# Editing a minibinder against an LprI domain protein

A tryptophan sits partway along a target helix, amid charged side chains and small residues, with a loop tyrosine elsewhere in the site. The target is a lysozyme inhibitor LprI N-terminal domain-containing protein from Pseudomonadota, and the binder is an 82-residue helical design. All structures and effects on binding here are computed, and none is measured.

Target sequence: MKVGWVVFTVIASCVLVYTQAESAQPSFDCSAVETGSMEALICQDEALSALDNRLADVYRQATAKATNEHPPVLKAEQRGWIKGRNDCWKADDQRQCVEGEYQRRIAELQAKYALIQSTGTVFYRCDDHPGSEVIATYYPTEPPSLIAERGDSVSLMFQQETDWGLRYVGRNESLWEEQGEVRVTWGYGTHALKCKVYK

Starting binder: MSDEITDDDIREMADAAERLERLYEKIGNLTDDQRAFLREIGERLETYRAMLRDGERPPNERDFRRQVYHQQEVAEDLEEAL

This is the structural model for those sequences.
């Protein structure tokens, strides 16, 4: 009868570093998240957790630029954004919904608070009318963006594919190049302005 | 895209805006940012009402919901401060 010690050789340890990617956790406490929540989805996904950490950093930079603002406004806006992100439970592809919300929010804050260097500011005069000016500041966000000013109004626009080709699109505004000229729509139901650089 | 923005949804945004206006009246001496925020809300509501009158489809549901949530969060902060 053989009394033998079983020698265990641990050879499958070559990926231990991979299995300990717990350092990729998001900026919030994953131990308290509700099962089936969007927070739980983020906690279980390294890429979404990385986007959350990137947004937290971008939000911190925005907050530093918002000194002397009413601080609850930016903070309240961010809480509203979190609620909007969590509505991704309604989406057909919840992961893609959450990913898109993070990517868009990062780009929004980078442009709104000028957290990255703009590629330039362009002054447009529209329809040969001296009082019809659009000032566009372009940002190398992902996707590319601009902040346009017209009178008292401001529009953040993102570059996107439309039925008419590639355009910068805001809430009710758009800006695009057509045949070497710039076109702008400003507000719902308005005609396109014909604009050219004047500065 | 099954979730269209309805007249009831626009009323919800208008109700949140009225709540903010009442709170701002109590505070008085609005900042430029607070005035700009109220102006933006008013412009959005006018646009949505115009779209519905034209039989057009209101903008992205998610952008609409984010705006409503933002208005509600601002109102809650103001109420806690009062």
């Amino acid at each position: 009868m053989k009394v033998g010690w079983v020698v265990f050789t641990v050879i499958a340890s070559c990926v231990l570093v991979y299995t300990q990617a717990e350092s990729a956790q998001p900026s919030f406490d994953c131990s308290a998240v509700e099962t089936g929540s969007m927070e739980a989805l983020i906690c279980q996904d390294e890429a979404l957790s990385a986007l959350d950490n990137r947004l937290a950093d971008v939000y911190r930079q925005a907050t530093a630029k918002a000194t002397n603002e009413h601080p609850p406004v930016l903070k309240a806006e961010q809480r509203g954004w979190i609620k909007g992100r969590n509505d991704c439970w309604k989406a057909d592809d919840q992961r893609q919904c959450v990913e898109g919300e993070y990517q868009r929010r990062i780009a929004e804050l980078q442009a709104k608070y000028a957290l990255i260097q703009s590629t330039g500011t362009v002054f447009y005069r529209c329809d040969d009318h001296p009082g019809s000016e659009v000032i566009a500041t372009y940002y190398p966000t992902e996707p590319p963006s601009l902040i346009a000013e017209r009178g008292d109004s401001v529009s953040l626009m993102f570059q996107q594919e439309t039925d008419w080709g590639l355009r910068y699109v805001g809430r009710n505004e758009s800006l695009w190049e057509e045949q070497g000229e710039v076109r702008v729509t400003w507000g719902y139901g308005t005609h396109a302005l014909k604009c050219k650089v004047y500065k | 895209m099954s979730d269209e923005i309805t007249d009831d949804d626009i009323r919800e945004m208008a109700d949140a805006a009225e709540r903010l206006e009442r709170l701002y009246e109590k505070i008085g001496n609005l900042t430029d940012d607070q005035r700009a925020f109220l102006r933006e809300i008013g412009e959005r509501l006018e646009t949505y009402r115009a779209m519905l009158r034209d039989g057009e489809r209101p903008p992205n549901e998610r952008d609409f919901r984010r705006q409503v949530y933002h208005q509600q969060e601002v109102a809650e902060d103001l109420e806690e401060a009062l």

Each candidate edits the current lead, initially the starting binder, and is compared with it.

## Q34N, E40Q, E56I, Y69W

Q: Binder Glu40 pairs with target Arg171, while Gln34 and Glu56 graze target His70 and Tyr188. Binder Tyr69 lies on target Gly80, Lys83 and Gly84 and hydrogen-bonds to Asp87. What happens when all four change?

A: The modelled interaction gets weaker. Ile56 packs against Tyr188 and Trp69 keeps the packing, but the Asp87 hydrogen bond and Glu40's salt bridge disappear. Either loss could contribute.

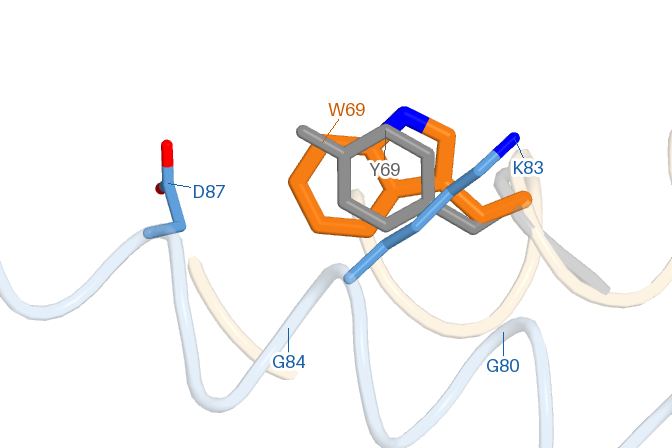
Y69W beside target Gly80, Lys83, Gly84 and Asp87, with the old side chain gray, the new one orange and target residues blue. Here and below, any dashes link polar atoms that lie close in one sampled model; the discussion ignores those that don't recur across predictions.

## D54E, R62K, R66H, E73D

Q: Binder Asp54 hydrogen-bonds to target Tyr188. Binder Arg62 pairs with target Glu101, Arg66 with Glu108, and Glu73 with Arg79 and Lys83. How do chemically related replacements fare?

A: By the model, binding is far less likely, and no reliable pose emerges. Related side chains still differ in reach, which may matter for salt bridges.

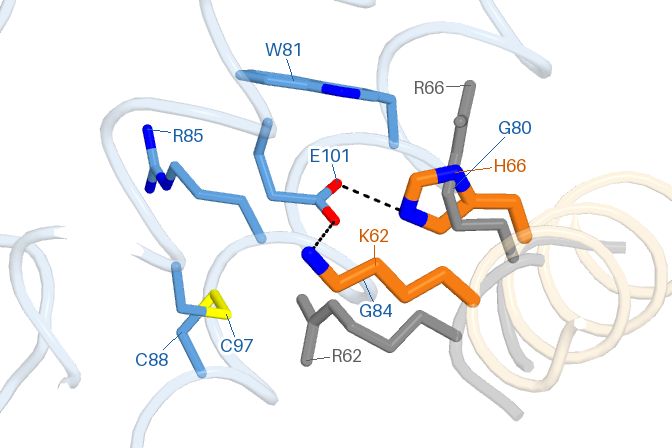
R66H and R62K near target Trp81, Gly84 and Glu101.

## Q34L, A50Y, E73Y, D77W

Q: Binder Gln34 skims target His70, Ala50 rests on target Tyr188, and binder Glu73 and Asp77 both pair with target Arg79. What do more hydrophobic residues do?

A: The modelled interaction gets much weaker, leaving the binder's placement uncertain. Removing both acidic partners of Arg79 is a plausible cause.

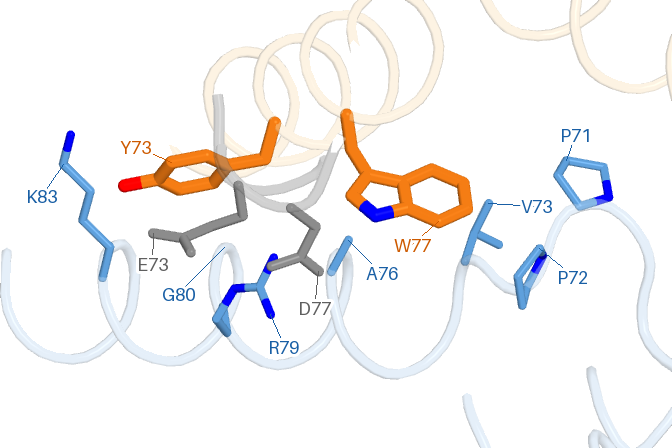
E73Y and D77W near target Ala76, Arg79 and Lys83.

## D33A, D63M, Y69K, E73V

Q: Binder Asp33 brushes target Glu69, and Asp63 pairs with target Arg171. Binder Tyr69 and Glu73 both contact target Lys83. What follows from replacing them?

A: This candidate is much less likely to bind, by the model, which cannot place it confidently. Lost salt bridges and a new positive charge near Lys83 are both suspects.

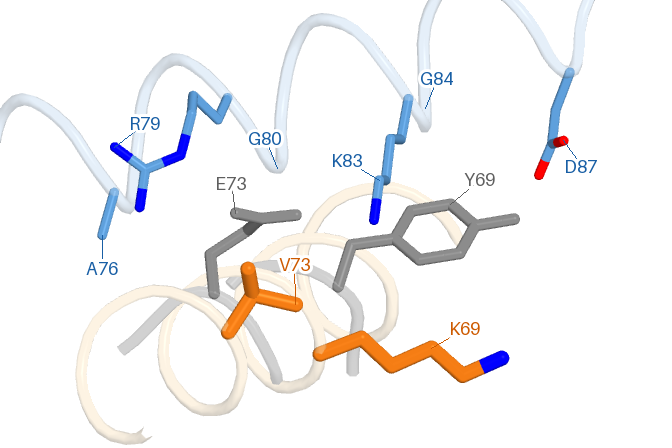
E73V and Y69K overlaid on the current lead's pose, near target Arg79, Lys83 and Asp87.

## E73D

Q: Binder Glu73 lies against target Ala76 and forms salt bridges with Arg79 and Lys83. What if it keeps its charge but loses one methylene?

A: The modelled interaction weakens sharply. Asp73 still pairs with Lys83 and makes backbone-mediated hydrogen bonds with Arg79 and Gly80, but the Arg79 salt bridge is gone. Glutamate's length probably lets it reach both charges.

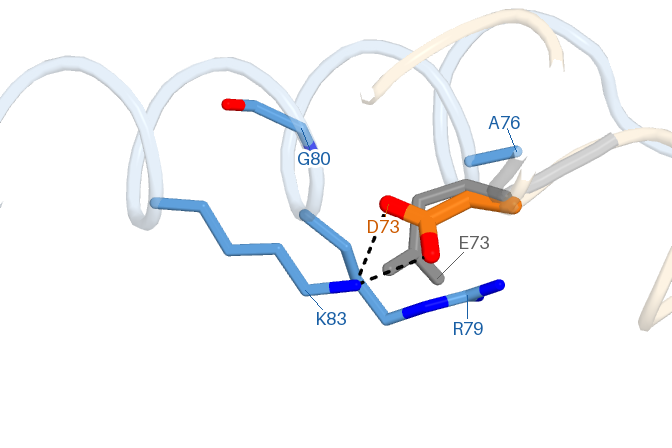
E73D with target Ala76, Arg79, Gly80 and Lys83.

## R66W

Q: Binder Arg66 packs against target Trp81 and pairs with Glu108, but also sits near the positive Arg105. How does an aromatic ring compare?

A: Binding becomes less likely, by the model. Trp66 packs against Trp81 and Arg105 but cannot form the salt bridge, which apparently outweighs the nearby repulsion.

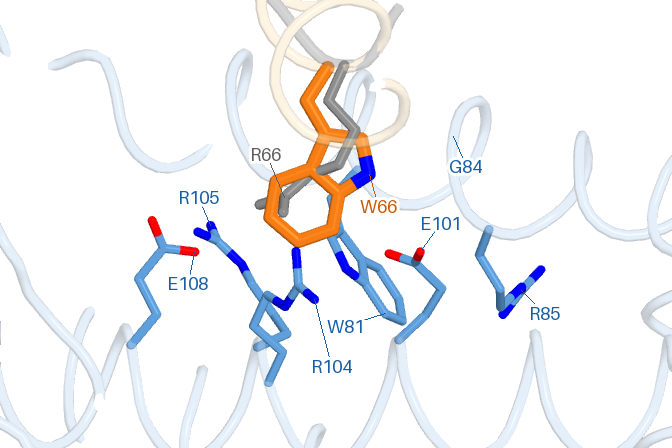
R66W among target Trp81, Arg105 and Glu108.

## A50E

Q: Binder Ala50 touches target Tyr188. What does a longer, acidic side chain do there?

A: The modelled interaction is essentially unchanged, so the current lead stays. Glu50 also packs against the ring, and its charge finds no target partner.

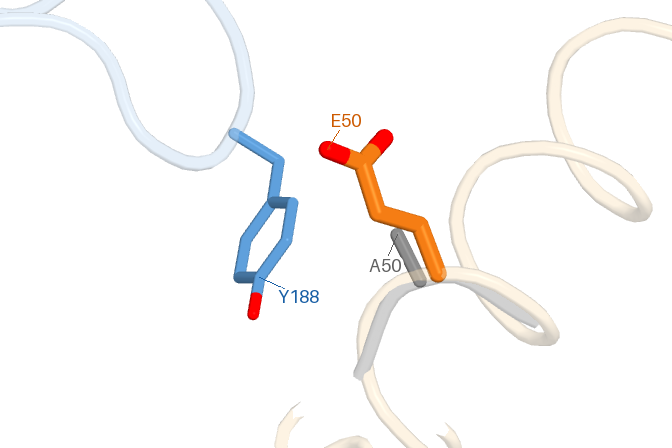
A50E beside target Tyr188.

## R44N

Q: Binder Arg44 lies against target Arg171, positive beside positive. What happens with a short, neutral amide?

A: The modelled interaction gets stronger, and this candidate becomes the current lead. Asn44 only brushes Arg171 and Asn172, while binder Gln67 now packs against Arg171. Relief of charge repulsion is the likely reason.

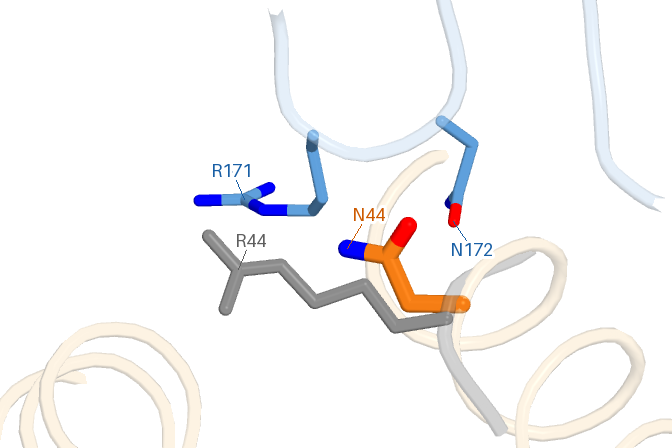
R44N beside target Arg171 and Asn172.

## Q34T, D54E, R62V, D77S

Q: Binder Gln34 now rests on target Pro71, and Asp54 hydrogen-bonds to target Tyr188. Binder Arg62 and Asp77 pair with target Glu101 and Arg79, respectively. How does changing all four turn out?

A: By the model, the candidate is far less likely to bind. Thr34, Glu54 and Val62 make only glancing contact, and Ser77 offers Arg79 a hydrogen bond in place of a salt bridge. The losses may add up.

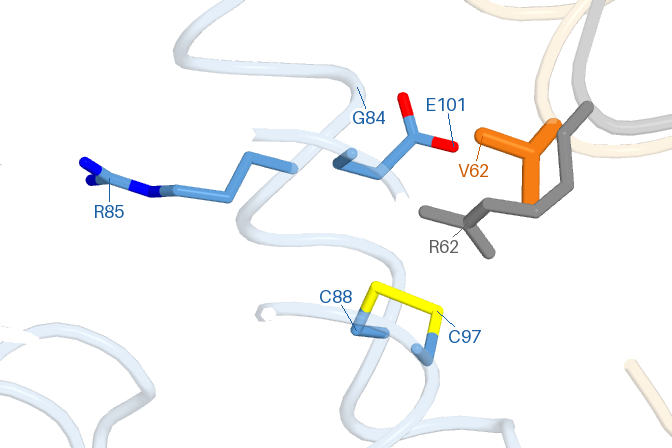
R62V near target Gly84 and Glu101.

## T31F, D33E, Q67H, H70K

Q: Binder Thr31 and Asp33 graze target His70. Binder Gln67 packs against target Arg171, and the binder's own His70 against target Ala76 and Glu77. What do these edits bring?

A: A much weaker modelled interaction results. His67 hydrogen-bonds to Arg171, and Lys70 reaches target Glu108, close to the positive Arg105. Meanwhile binder Arg66 loses Glu108 and Asp63 loses Arg171, so the new contacts may be displacing useful ones.

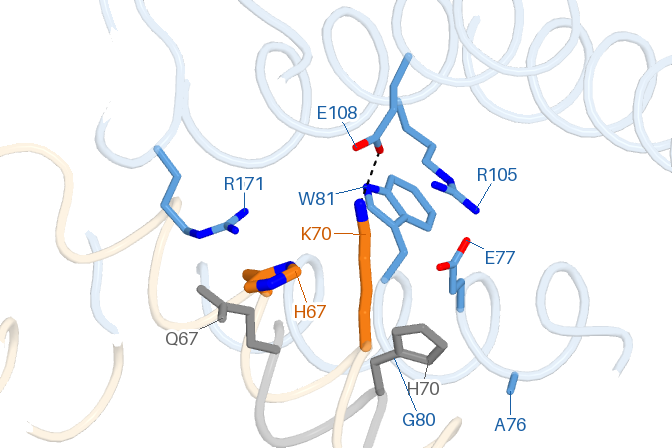
H70K and Q67H with target Glu77, Trp81, Glu108 and Arg171.

## M51R, R66L, Y69K, E73D

Q: Binder Met51 rests on target Tyr188, while binder Arg66, Tyr69 and Glu73 line the target helix from Ala76 to Asp87. What comes of replacing them together?

A: Binding is far less likely by the model, with no dependable pose. E73D and loss of Arg66 have each hurt alone, so both probably contribute.

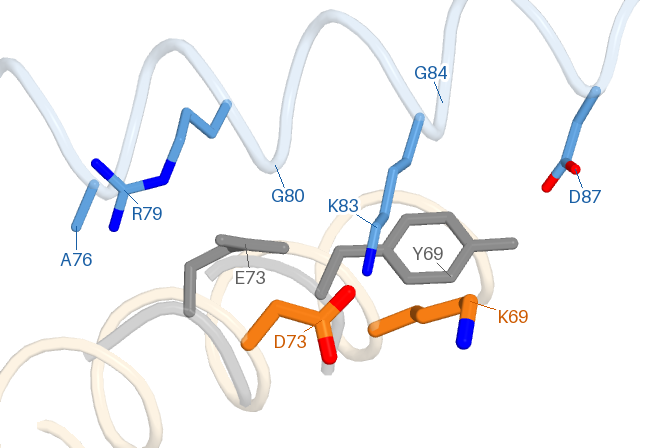
E73D and Y69K superimposed on the current lead's pose, near target Arg79, Lys83 and Asp87.

## Q34E, A36R, R62F, V74L

Q: Binder Gln34 touches target Pro71, Ala36 has no lasting contact, Arg62 pairs with target Glu101, and Val74 skims target Ala76. How does this set fare?

A: The modelled interaction strengthens, and all four edits enter the current lead. Glu34 packs against target His70 and Pro71, Leu74 against Pro71 and Ala76, and binder Tyr24 and Phe37 also meet Pro71. Arg36 and Phe62 make only light contact, and the salt bridges from positions 40 and 62 are lost. Packing around the proline may explain the gain, though no edit is isolated.

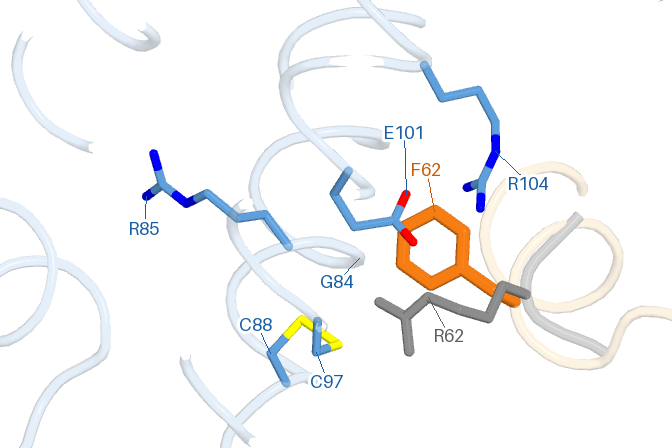
R62F near target Gly84, Glu101 and Arg104.

## F62L

Q: Binder Phe62 just reaches target Gly84 and Glu101. Does it matter whether this residue is aromatic?

A: By the model, binding is about as likely, and Phe62 stays. Leu62 brushes those residues plus Asp87, Cys88 and Cys97, suggesting neither side chain is an anchor.

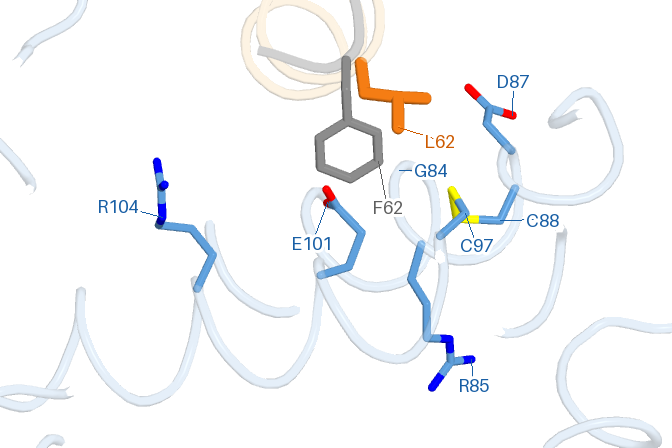
F62L near target Gly84, Asp87, Cys88, Cys97 and Glu101.

## A50P

Q: Binder Ala50 meets target Tyr188 from within the second helix. What does proline do here?

A: It weakens the modelled interaction. Pro50 loses steady contact, and binder Asp54 loses its hydrogen bond to Tyr188. Since glutamate is tolerated, proline probably acts by distorting the helix.

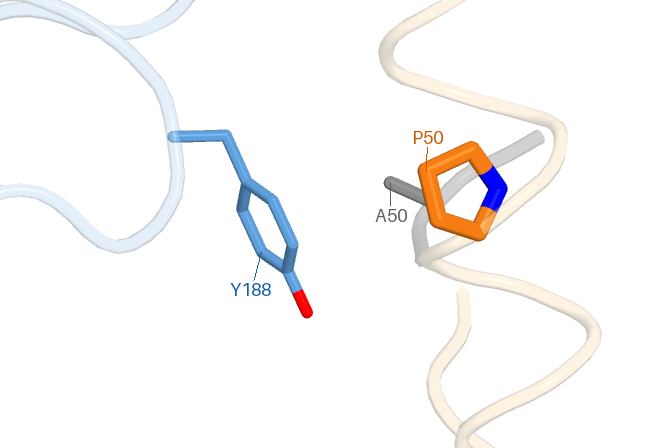
A50P beside target Tyr188.

## E40R

Q: Binder Glu40 now only grazes target Asp152, Ser153 and Val154. What does reversing its charge do?

A: The modelled interaction holds about level, and the edit is not kept. Arg40 hydrogen-bonds to Asp152's backbone without forming a salt bridge. Binder Asp3 loses its pairing with target Lys90, which may offset any gain.

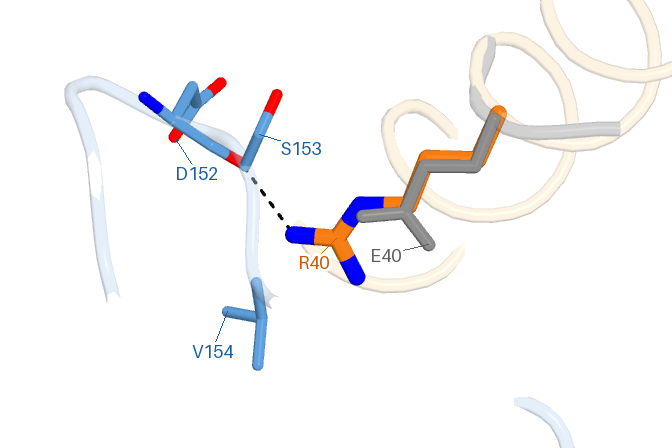
E40R beside target Asp152, Ser153 and Val154.

## Y48V, A50M, E56A, E73D

Q: Binder Tyr48 brushes target Arg171, Ala50 touches target Tyr188, Glu56 hydrogen-bonds to that tyrosine, and Glu73 bridges target Arg79 and Lys83. What is the combined effect?

A: The candidate is less likely to bind, by the model. Met50 and Ala56 pack against Tyr188, but Glu56's hydrogen bond goes and Val48 makes no steady contact. Asp73 again misses the Arg79 salt bridge, a likely contributor.

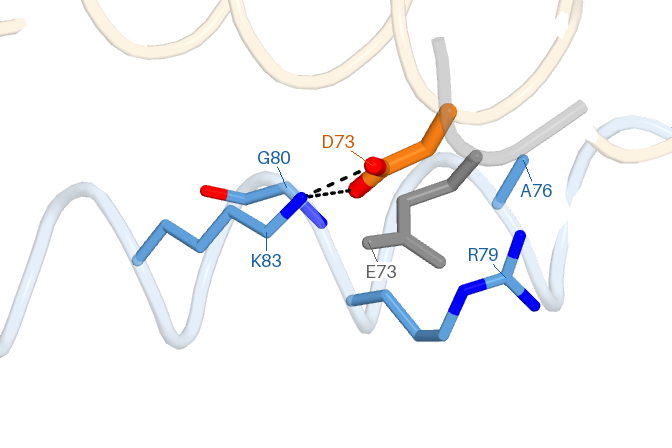
E73D among target Ala76, Arg79, Gly80 and Lys83.

## F37Y, N44Y, R66Q, L74R

Q: Binder Phe37 and Leu74 pack against target Pro71, Asn44 skims target Arg171, and Arg66 pairs with target Glu108. Where do these edits take the design?

A: They give a weaker modelled interaction. Tyr37 keeps Pro71 and Tyr44 hydrogen-bonds to Arg171, but Gln66 loses the salt bridge and Arg74 shifts to target Pro72. Binder Tyr24 and Glu34 also leave Pro71, so lost charge pairing and looser packing may share the cost.

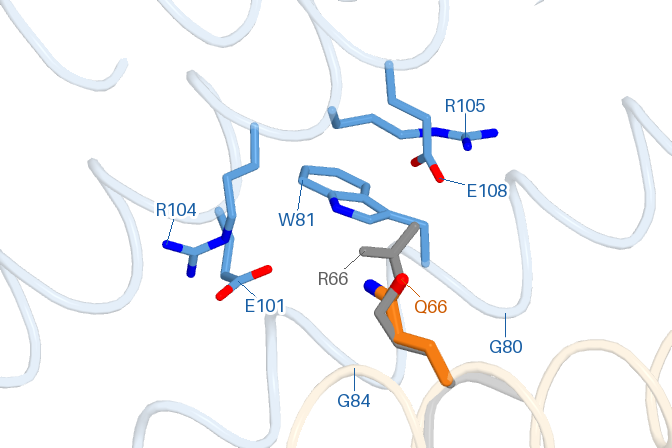
R66Q near target Trp81, Gly84 and Glu108.

## What this target wants

The best design carries R44N, Q34E, A36R, R62F and V74L. By the model, it is more likely to bind than the start, and its predicted interface is confident.

Final binder: MSDEITDDDIREMADAAERLERLYEKIGNLTDDERRFLREIGENLETYRAMLRDGERPPNEFDFRRQVYHQQELAEDLEEAL

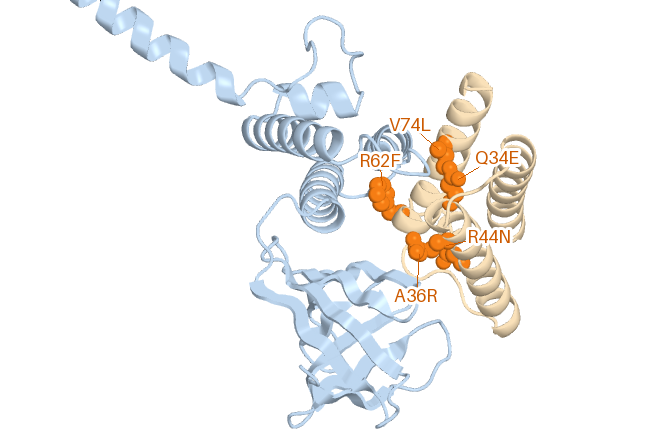
The whole final complex, with the target pale blue, the binder pale orange and side chains that differ from the start as orange spheres.

The predictions favor a third binder helix with glutamate at 73, reaching both target Arg79 and Lys83, and arginine at 66, lying on target Trp81 and pairing with Glu108. Binder Tyr69, Asp77 and Asp63 also appear worth keeping for target Asp87, Arg79 and Arg171, though they are edited only in groups.

Grouped edits likewise suggest hydrophobic packing around target Pro71, from binder Tyr24, Phe37 and Leu74. At target Tyr188, the favored design packs binder Thr47, Ala50 and Met51 against the ring, with hydrogen bonds from Asp54 and Glu56. Binder positions 40, 50 and 62 allow some variation.

The predictions argue against shortening Glu73, giving up Arg66's charge or putting proline at 50. Beside target Arg171, they favor neutral asparagine over another arginine at binder position 44.